# Side-chain chemistry of a nanobody interface with ribosomal protein uL29

The site on large ribosomal subunit protein uL29 from Enterobacterales mixes nonpolar side chains with acidic and basic ones, across helices and an adjoining loop. A binder must cover the nonpolar surface without burying charges that have no partner.

Target sequence: MNNIVKLLNQKKNDTISVTLLQSELVKVLREHFNLRIQAKSGQLKQLHLLKKVRRNIASIKHYLSNNKKV

Starting nanobody (VHH): QVQLVESGGGVVQPGRSLRLSCAASGFTDDTILMGWYRQAPGKQRELVASISGIVDSTNYADSVKGRFTISRDNSKNTMYLQMNSLKPEDTAVYYCAKIDRGGPGLPEYWGQGTQVTVSS

Predicted starting complex, target first:
Amino acid sequence: MNNIVKLLNQKKNDTISVTLLQSELVKVLREHFNLRIQAKSGQLKQLHLLKKVRRNIASIKHYLSNNKKV
Amino acid sequence: QVQLVESGGGVVQPGRSLRLSCAASGFTDDTILMGWYRQAPGKQRELVASISGIVDSTNYADSVKGRFTISRDNSKNTMYLQMNSLKPEDTAVYYCAKIDRGGPGLPEYWGQGTQVTVSS
Repeated sequence: MNNIVKLLNQKKNDTISVTLLQSELVKVLREHFNLRIQAKSGQLKQLHLLKKVRRNIASIKHYLSNNKKV
Repeated sequence: QVQLVESGGGVVQPGRSLRLSCAASGFTDDTILMGWYRQAPGKQRELVASISGIVDSTNYADSVKGRFTISRDNSKNTMYLQMNSLKPEDTAVYYCAKIDRGGPGLPEYWGQGTQVTVSS
């Protein structure tokens, strides 16, 4: 049972998590651009989303940078 | 601590539907991604579906596209997987998982799993 948990964690770090996060980064970057356009036109009602999306982008980029060396 | 609890599994006939739920407890405001994984007996775990924490985007394995729909209800801190047109090949233990923004390594949390069995 403990070995199964360790194996799953190793596989998350090796392939599935990185590939999924790379795909998510592309989508979040696209959404960030859309939110910035909405904010410039005065149509964005939830301005806090810009900050939240920027934080996610930074966190994903940081993770991917560190895991390229591994 | 974040804890994830799956529910909604069961035994159904081919062609029927099930809806899985994943209830999150603890702090969830920093979610980057949530998803469903499955593991059939003797096979490796595979991604089934994922949904972004803050954007309107989803991702599906090719084997489930058009049949499964992932969604979430932030007011209930719950993620769902609607599974339609179920096939025997969908038989597996289904796990929900969550990746948060936070410390180095982006913490990952996993549920205990719920069994889905599709058989005649």

All structures and outcomes here come from computational prediction and assessment of the interface, not from measurement. Residues are numbered sequentially along each chain, without an antibody numbering scheme, and CDR1 to CDR3 are the nanobody's binding loops. Each step is compared with the parent sequence, the best design up to that point.

## 1. Arg101Trp and Leu106Tyr

In the binder's CDR3, Arg101 rests against target Arg55 and Ser59, bringing like charges together, while Leu106 contacts target Leu21, Ser59 and Tyr63. Arg101Trp with Leu106Tyr makes predicted binding weaker. No reliable bound arrangement emerges, so poor accommodation of the aromatic rings is only a possible explanation. The parent sequence stays.

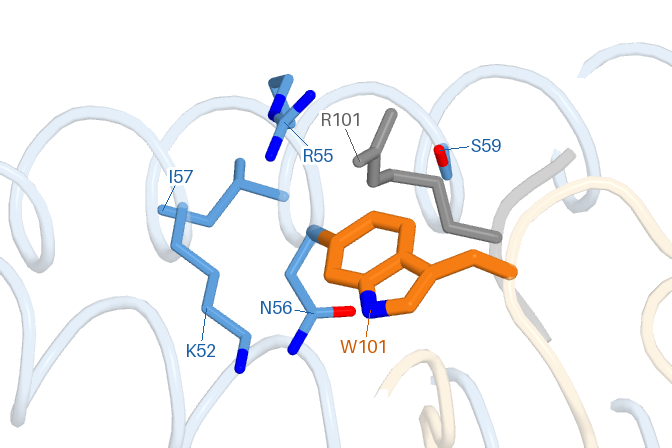
Binder Arg101Trp is shown with the old side chain in gray, the new in orange, and target residues including Arg55, Asn56 and Ser59 in blue. Only one of the repeated predictions is pictured each time, with dashes for its possible hydrogen bonds; the description keeps to bonds found in a majority of the models.

## 2. Arg101Gln and Gly105Leu

Arg101Gln removes the binder's charge beside target Arg55, and Gly105Leu adds a side chain where CDR3 grazes target Tyr63. With these mutations, the complex is expected to form less readily, and both are dropped. The variant cannot be placed with confidence. Any relief of repulsion may be outweighed by lost arginine packing or glycine flexibility.

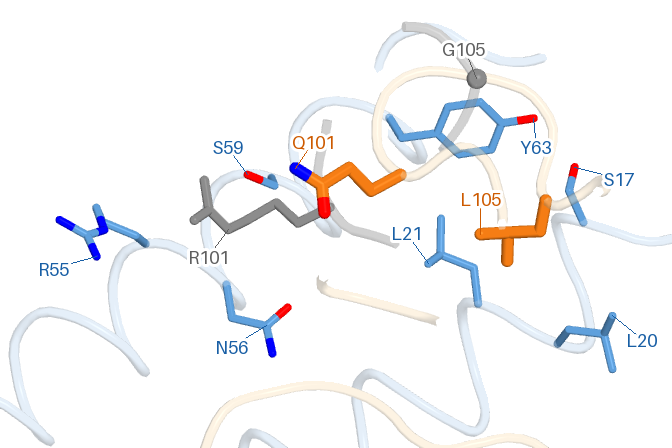
Binder Arg101Gln and Gly105Leu appear with target residues including Arg55, Ser59 and Tyr63.

## 3. Asn59Tyr and Leu106Ile

Binder Asn59, in CDR2, lightly brushes target Leu20 and Lys27, and binder Leu106 lies against target Leu21, Ser59 and Tyr63. Introduced together, Asn59Tyr and Leu106Ile are a predicted setback for binding and are not kept. The binding geometry is again uncertain. Position 106 may need leucine's particular shape, although neither replacement has been tested alone.

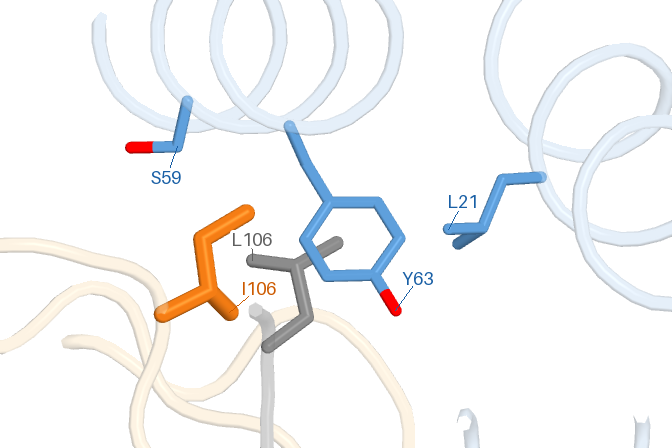
Binder Leu106Ile is drawn beside target Leu21, Ser59 and Tyr63.

## 4. Pro107Arg and Glu108Gln

In CDR3, Pro107 has no persistent target contact, and Glu108 hydrogen-bonds to target Ser17. Pro107Arg with Glu108Gln increases the binder's computed affinity, giving a new parent sequence.

Gln108 now rests on target Ile16, Arg107 finds no stable partner, and binder Ile32 gains contact with target Asn56. Removing a negative charge near the target loop carrying Asp14 plausibly helps, but the two contributions cannot be separated.

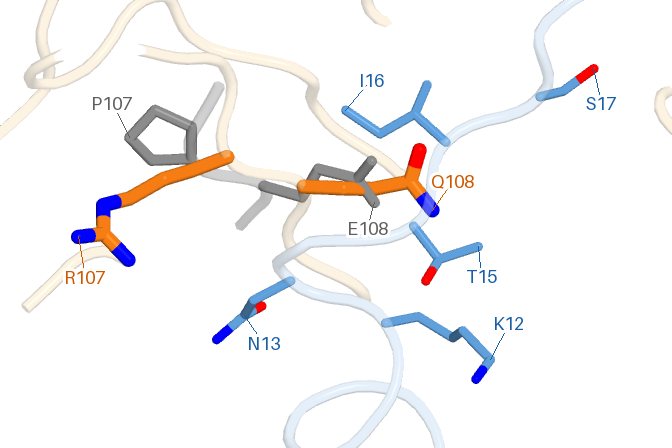
Binder Glu108Gln and Pro107Arg are shown with target residues including Asn13, Ile16 and Ser17.

## 5. Arg107Asp and Gln108Pro

Arg107Asp reverses the charge of an unengaged binder residue, and Gln108Pro replaces the side chain lying on target Ile16. The pair makes modelled binding weaker and is discarded.

The binder shifts, with Asp107 close to target Asp14 and Pro108 only grazing target Ser17. Binder Ile99 and Leu106 lose target Ile16, although binder Asp30 reaches target Lys52. Repulsion between carboxylates and proline's backbone constraint could both contribute.

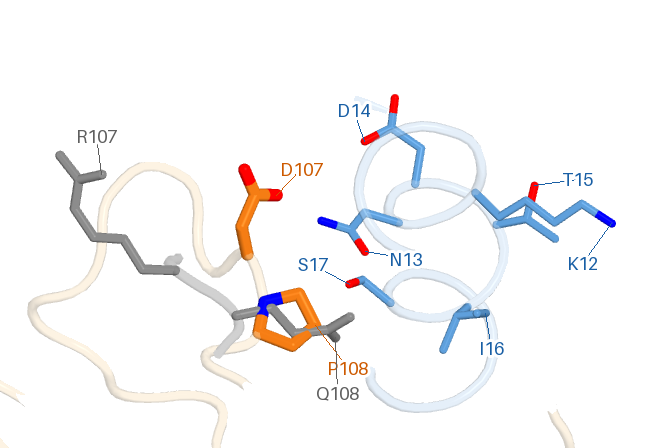
Binder Gln108Pro and Arg107Asp appear beside the target stretch from Lys12 to Ser17.

## 6. Val55Pro and Asp100Val

Val55 in CDR2 contacts target Glu31, whereas Asp100 in CDR3 has no lasting partner on the target. If the binder undergoes Val55Pro and Asp100Val, the complex is predicted to form more readily. Both are carried forward.

Pro55 keeps the Glu31 contact, Val100 remains unengaged, and binder Leu106 gains target Ile60. The local contacts do not explain the gain, though proline may stiffen CDR2 in a useful shape.

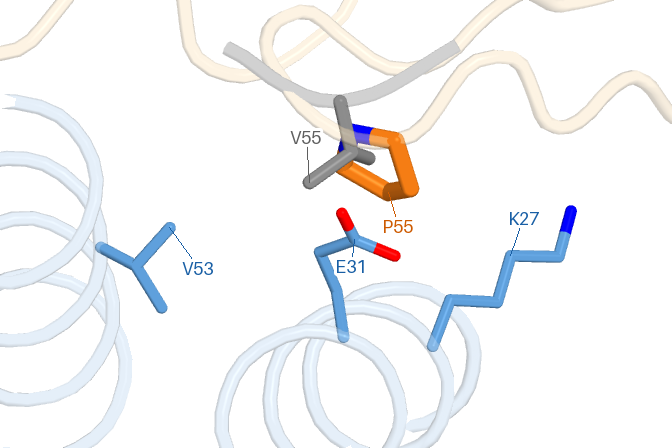
Binder Val55Pro is shown with target Lys27, Glu31 and Val53.

## 7. Gln108Arg

In the parent sequence, binder Gln108 lies on target Ile16 and makes a backbone hydrogen bond to target Asn13. Introduced alone, Gln108Arg is a predicted improvement for binding and is retained.

Arg108 keeps the Ile16 contact, forms a salt bridge with target Asp14 and hydrogen-bonds to the backbone of target Thr15. Arginine probably suits this loop because its aliphatic stem can pack while its charged tip donates hydrogen bonds. Elsewhere, binder Arg107 and Trp110 gain hydrogen bonds with target Asn9, binder Ser57 meets target Lys27, and binder Arg101 loses a hydrogen bond to target Asn56.

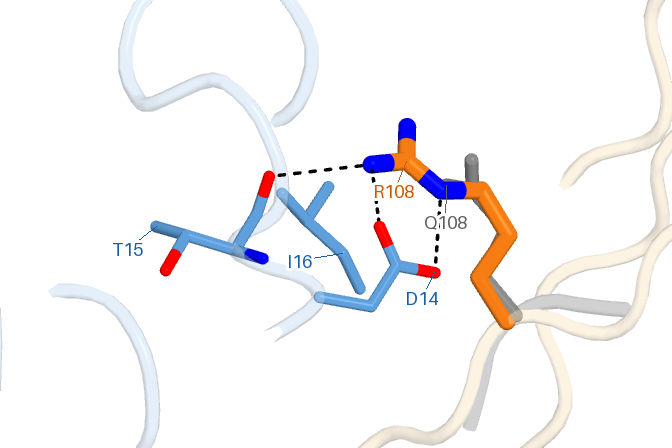
Binder Gln108Arg is drawn with target Asp14, Thr15 and Ile16.

## 8. Ile99Leu and Tyr109Gln

Within CDR3, Ile99 contacts target Ile16 and Tyr109 contacts target Asn9. Ile99Leu with Tyr109Gln decreases predicted affinity, so the parent sequence stands.

Leu99 still reaches Ile16, but Gln109 disengages. The binder's salt bridges from Arg108 to target Asp14 and from Asp30 to target Arg55 disappear, as does its Arg107 bond to target Asn9. These losses seem to outweigh new contacts with target Glu24, Lys27 and Asn56.

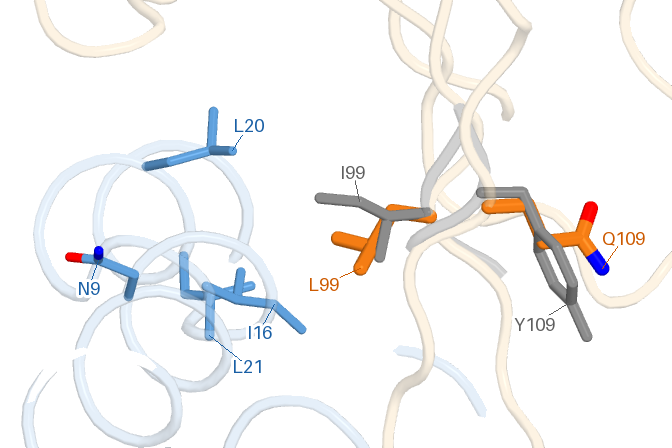
Binder Ile99Leu and Tyr109Gln appear with target Asn9, Ile16, Leu20 and Leu21.

## 9. Pro55Val and Arg107Pro

Binder Pro55 sits against target Glu31, and binder Arg107 bonds to the backbone of target Asn9. Restoring the starting residues through Pro55Val and Arg107Pro makes computed binding much weaker, and neither is kept.

Val55 still touches Glu31, but Pro107 has no steady partner and the binder moves. Its Leu106 leaves target Ile60, and its Trp110 loses the bond to Asn9. One or both mutated positions may help set the loop geometry.

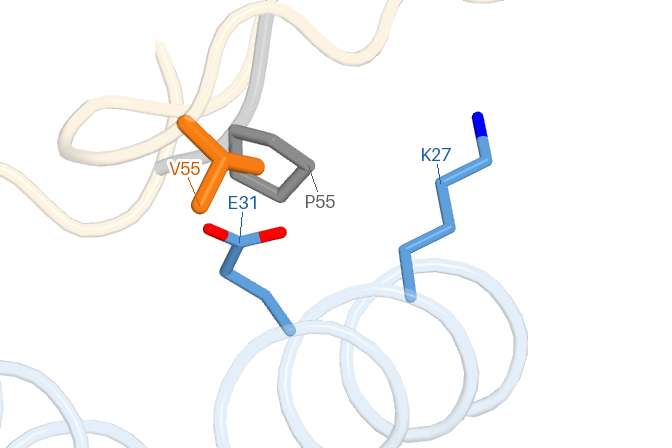
Binder Pro55Val is shown beside target Lys27 and Glu31.

## 10. Ile54Glu and Thr58Trp

In CDR2, Ile54 nestles against target Glu31, Lys52 and Val53, while the Thr58 backbone hydrogen-bonds to target Lys27. After Ile54Glu and Thr58Trp, the complex is expected to form far less readily, and the pair is rejected. No dependable placement is found. A carboxylate at a packing position near Glu31 is a plausible cause, as is tryptophan's bulk.

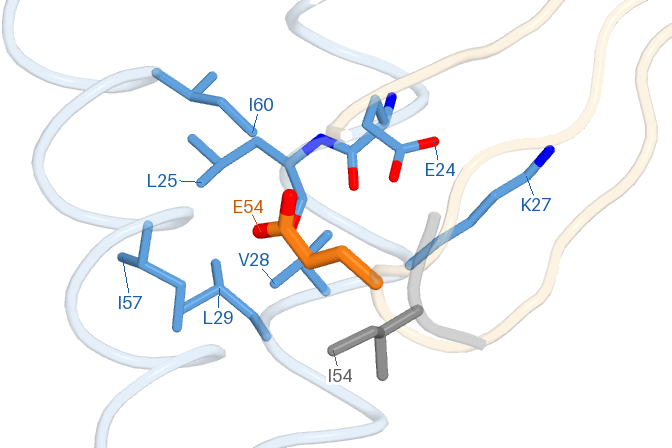
Binder Ile54Glu is overlaid on the parent's pose, with target residues including Glu24, Lys27 and Val28.

## 11. Arg108Glu

Binder Arg108 engages target Asp14, Thr15 and Ile16. The charge reversal Arg108Glu is a setback for modelled binding and is not adopted.

Glu108 keeps only the packing against Ile16, and the binder also loses its Leu106 contact with target Ile60 and its hydrogen bonds to target Asn9. Together with step 7, this suggests that a positive charge facing Asp14 matters beyond packing alone.

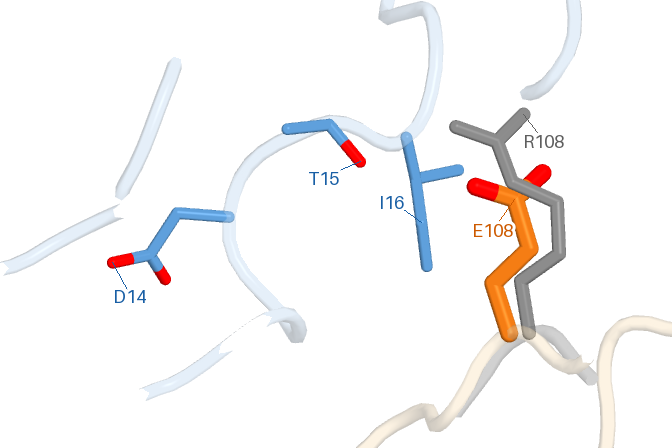
Binder Arg108Glu appears with target Asp14, Thr15 and Ile16.

## 12. Ser52Asp

Ser52 in CDR2 hydrogen-bonds to target Glu24. The Ser52Asp mutation greatly decreases predicted affinity, so serine stays. The model yields no trustworthy complex. Most likely, exchanging a hydroxyl donor for a carboxylate both removes the bond and repels Glu24.

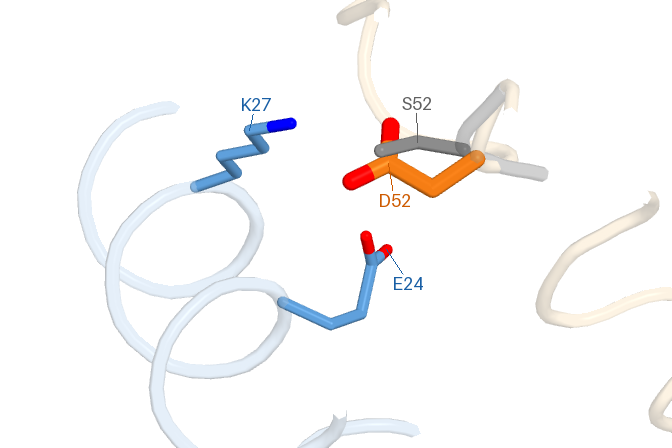
Binder Ser52Asp is overlaid on the parent's pose beside target Glu24 and Lys27.

## 13. Ser52Asn and Pro104Asn

Ser52Asn puts a neutral amide at the binder position bonded to target Glu24, and Pro104Asn replaces a CDR3 residue that skims target His62. Together they make predicted binding weaker, leaving the parent sequence unchanged.

Asn52 preserves the hydrogen bond, but Asn104 has no consistent contact. Binder Ser57 loses its packing against target Lys27, and the bonds to target Asn9 vanish. Either the larger donor or a looser CDR3 could be responsible.

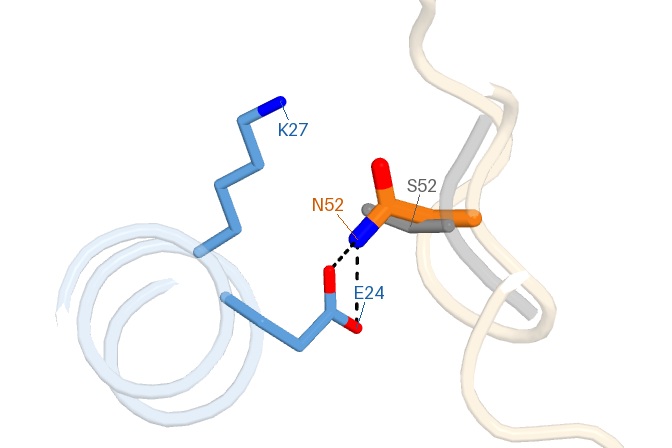
Binder Ser52Asn is drawn with target Glu24 and Lys27.

## 14. Thr31Tyr and Gly102Tyr

Thr31 in CDR1 only just reaches target Asn56, and Gly102 in CDR3 makes no sustained contact. With Thr31Tyr and Gly102Tyr, the complex is predicted to form more readily, and both enter the parent sequence.

Neither tyrosine engages the target more than its predecessor, so the benefit is presumably indirect. Binder Asp30 gains a salt bridge with target Lys52, while binder Pro55 and Pro104 settle against target Lys27 and His62, respectively. The hydrogen bonds to target Asn9 are lost, suggesting that they are dispensable.

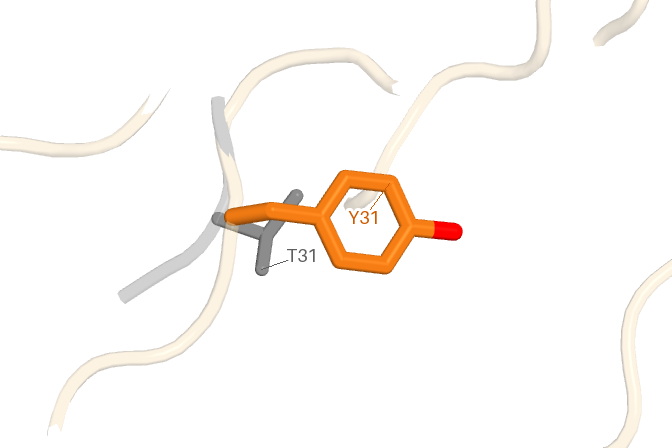
Binder Thr31Tyr is shown with no target residue near enough to be drawn.

## 15. Ile32Met and Arg101Tyr

Ile32 in CDR1 contacts target Asn56 and Ile60, and binder Arg101 still lies against target Arg55 and Ser59. Introduced together, Ile32Met and Arg101Tyr are a setback for computed binding and are dropped.

Met32 touches target Leu21, Glu24 and Ile60. Tyr101 keeps arginine's packing partners and adds target Asn56, with a hydrogen bond. Binder Pro55 gains target Val28, while binder Asp30 loses its packing against target Lys52. These mostly favorable-looking contacts do not readily explain the result.

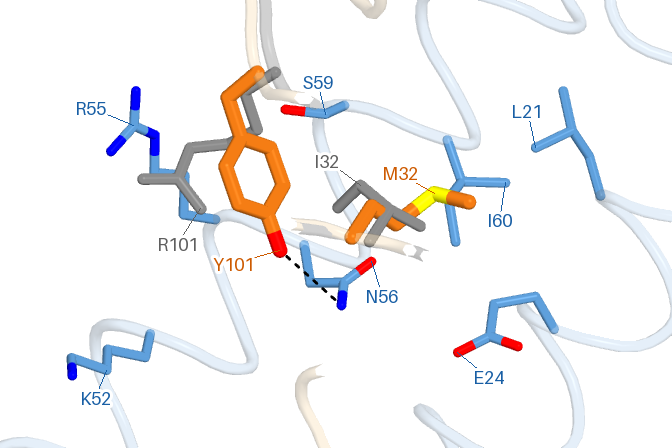
Binder Arg101Tyr and Ile32Met appear with target residues including Leu21, Arg55, Asn56 and Ile60.

## 16. Arg108Phe

Arg108Phe substitutes an aromatic ring for the binder side chain that holds target Asp14, Thr15 and Ile16. The change sharply decreases predicted affinity and is not kept.

The binder repositions, with Phe108 against target Ser17, Leu21 and Tyr63. Binder Ile99 leaves target Ile16, and hydrogen bonds from binder Ser57 to target Lys27 and binder Trp110 to target Asp14 break. The ring apparently favors a different patch and cannot replace arginine's polar hold on the loop.

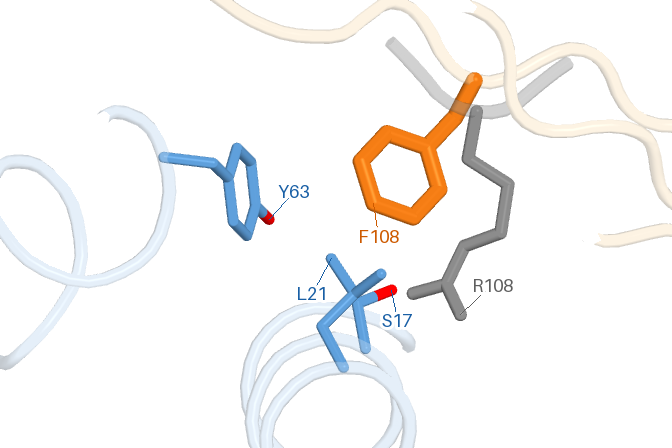
Binder Arg108Phe is shown with target Ser17, Leu21 and Tyr63, the parent binder being superimposed on the new pose.

## The resulting design and what the predictions favor

The best design comes from step 14. It carries Thr31Tyr, Val55Pro, Asp100Val, Gly102Tyr, Pro107Arg and Glu108Arg, and it is predicted to bind far better than the start, with a confidently modelled interface.

Final sequence: QVQLVESGGGVVQPGRSLRLSCAASGFTDDYILMGWYRQAPGKQRELVASISGIPDSTNYADSVKGRFTISRDNSKNTMYLQMNSLKPEDTAVYYCAKIVRYGPGLRRYWGQGTQVTVSS

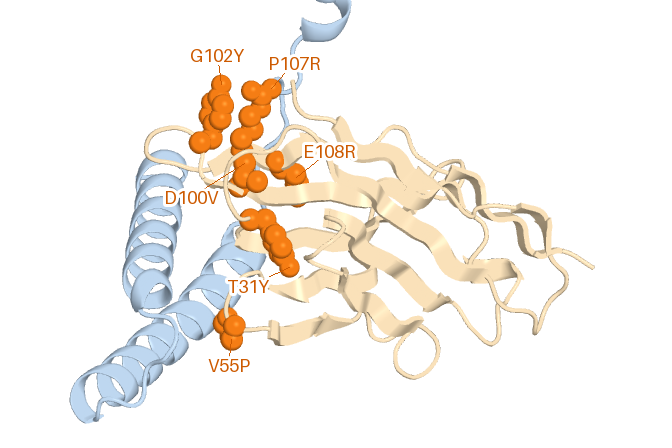
The whole final complex shows the target in pale blue and the binder in pale orange, with side chains that differ from the start as orange spheres.

The predictions most clearly favor arginine at binder position 108, facing target Asp14, Thr15 and Ile16, and a small neutral hydrogen-bond donor at position 52, facing target Glu24. Single mutations support both preferences.

The modelled packing relies on aliphatic binder residues: Ile32 and Leu106 around target Ile60, Leu33 on target Leu20, Ile54 on target Val53, and Ile99 on target Ile16. Binder Asp30 pairs with target Lys52, while binder Ser57 and Trp110 hydrogen-bond to target Lys27 and Asp14, respectively. The binder's Pro55, Val100, Arg107 and new tyrosines are favored only on the evidence of paired mutations, as is keeping Arg101 despite the nearby target Arg55.

The predictions disfavor acidic side chains facing target Asp14 or Glu24, and phenylalanine at binder position 108. Paired mutations also argue, less firmly, against replacing binder Ile54 or Leu106.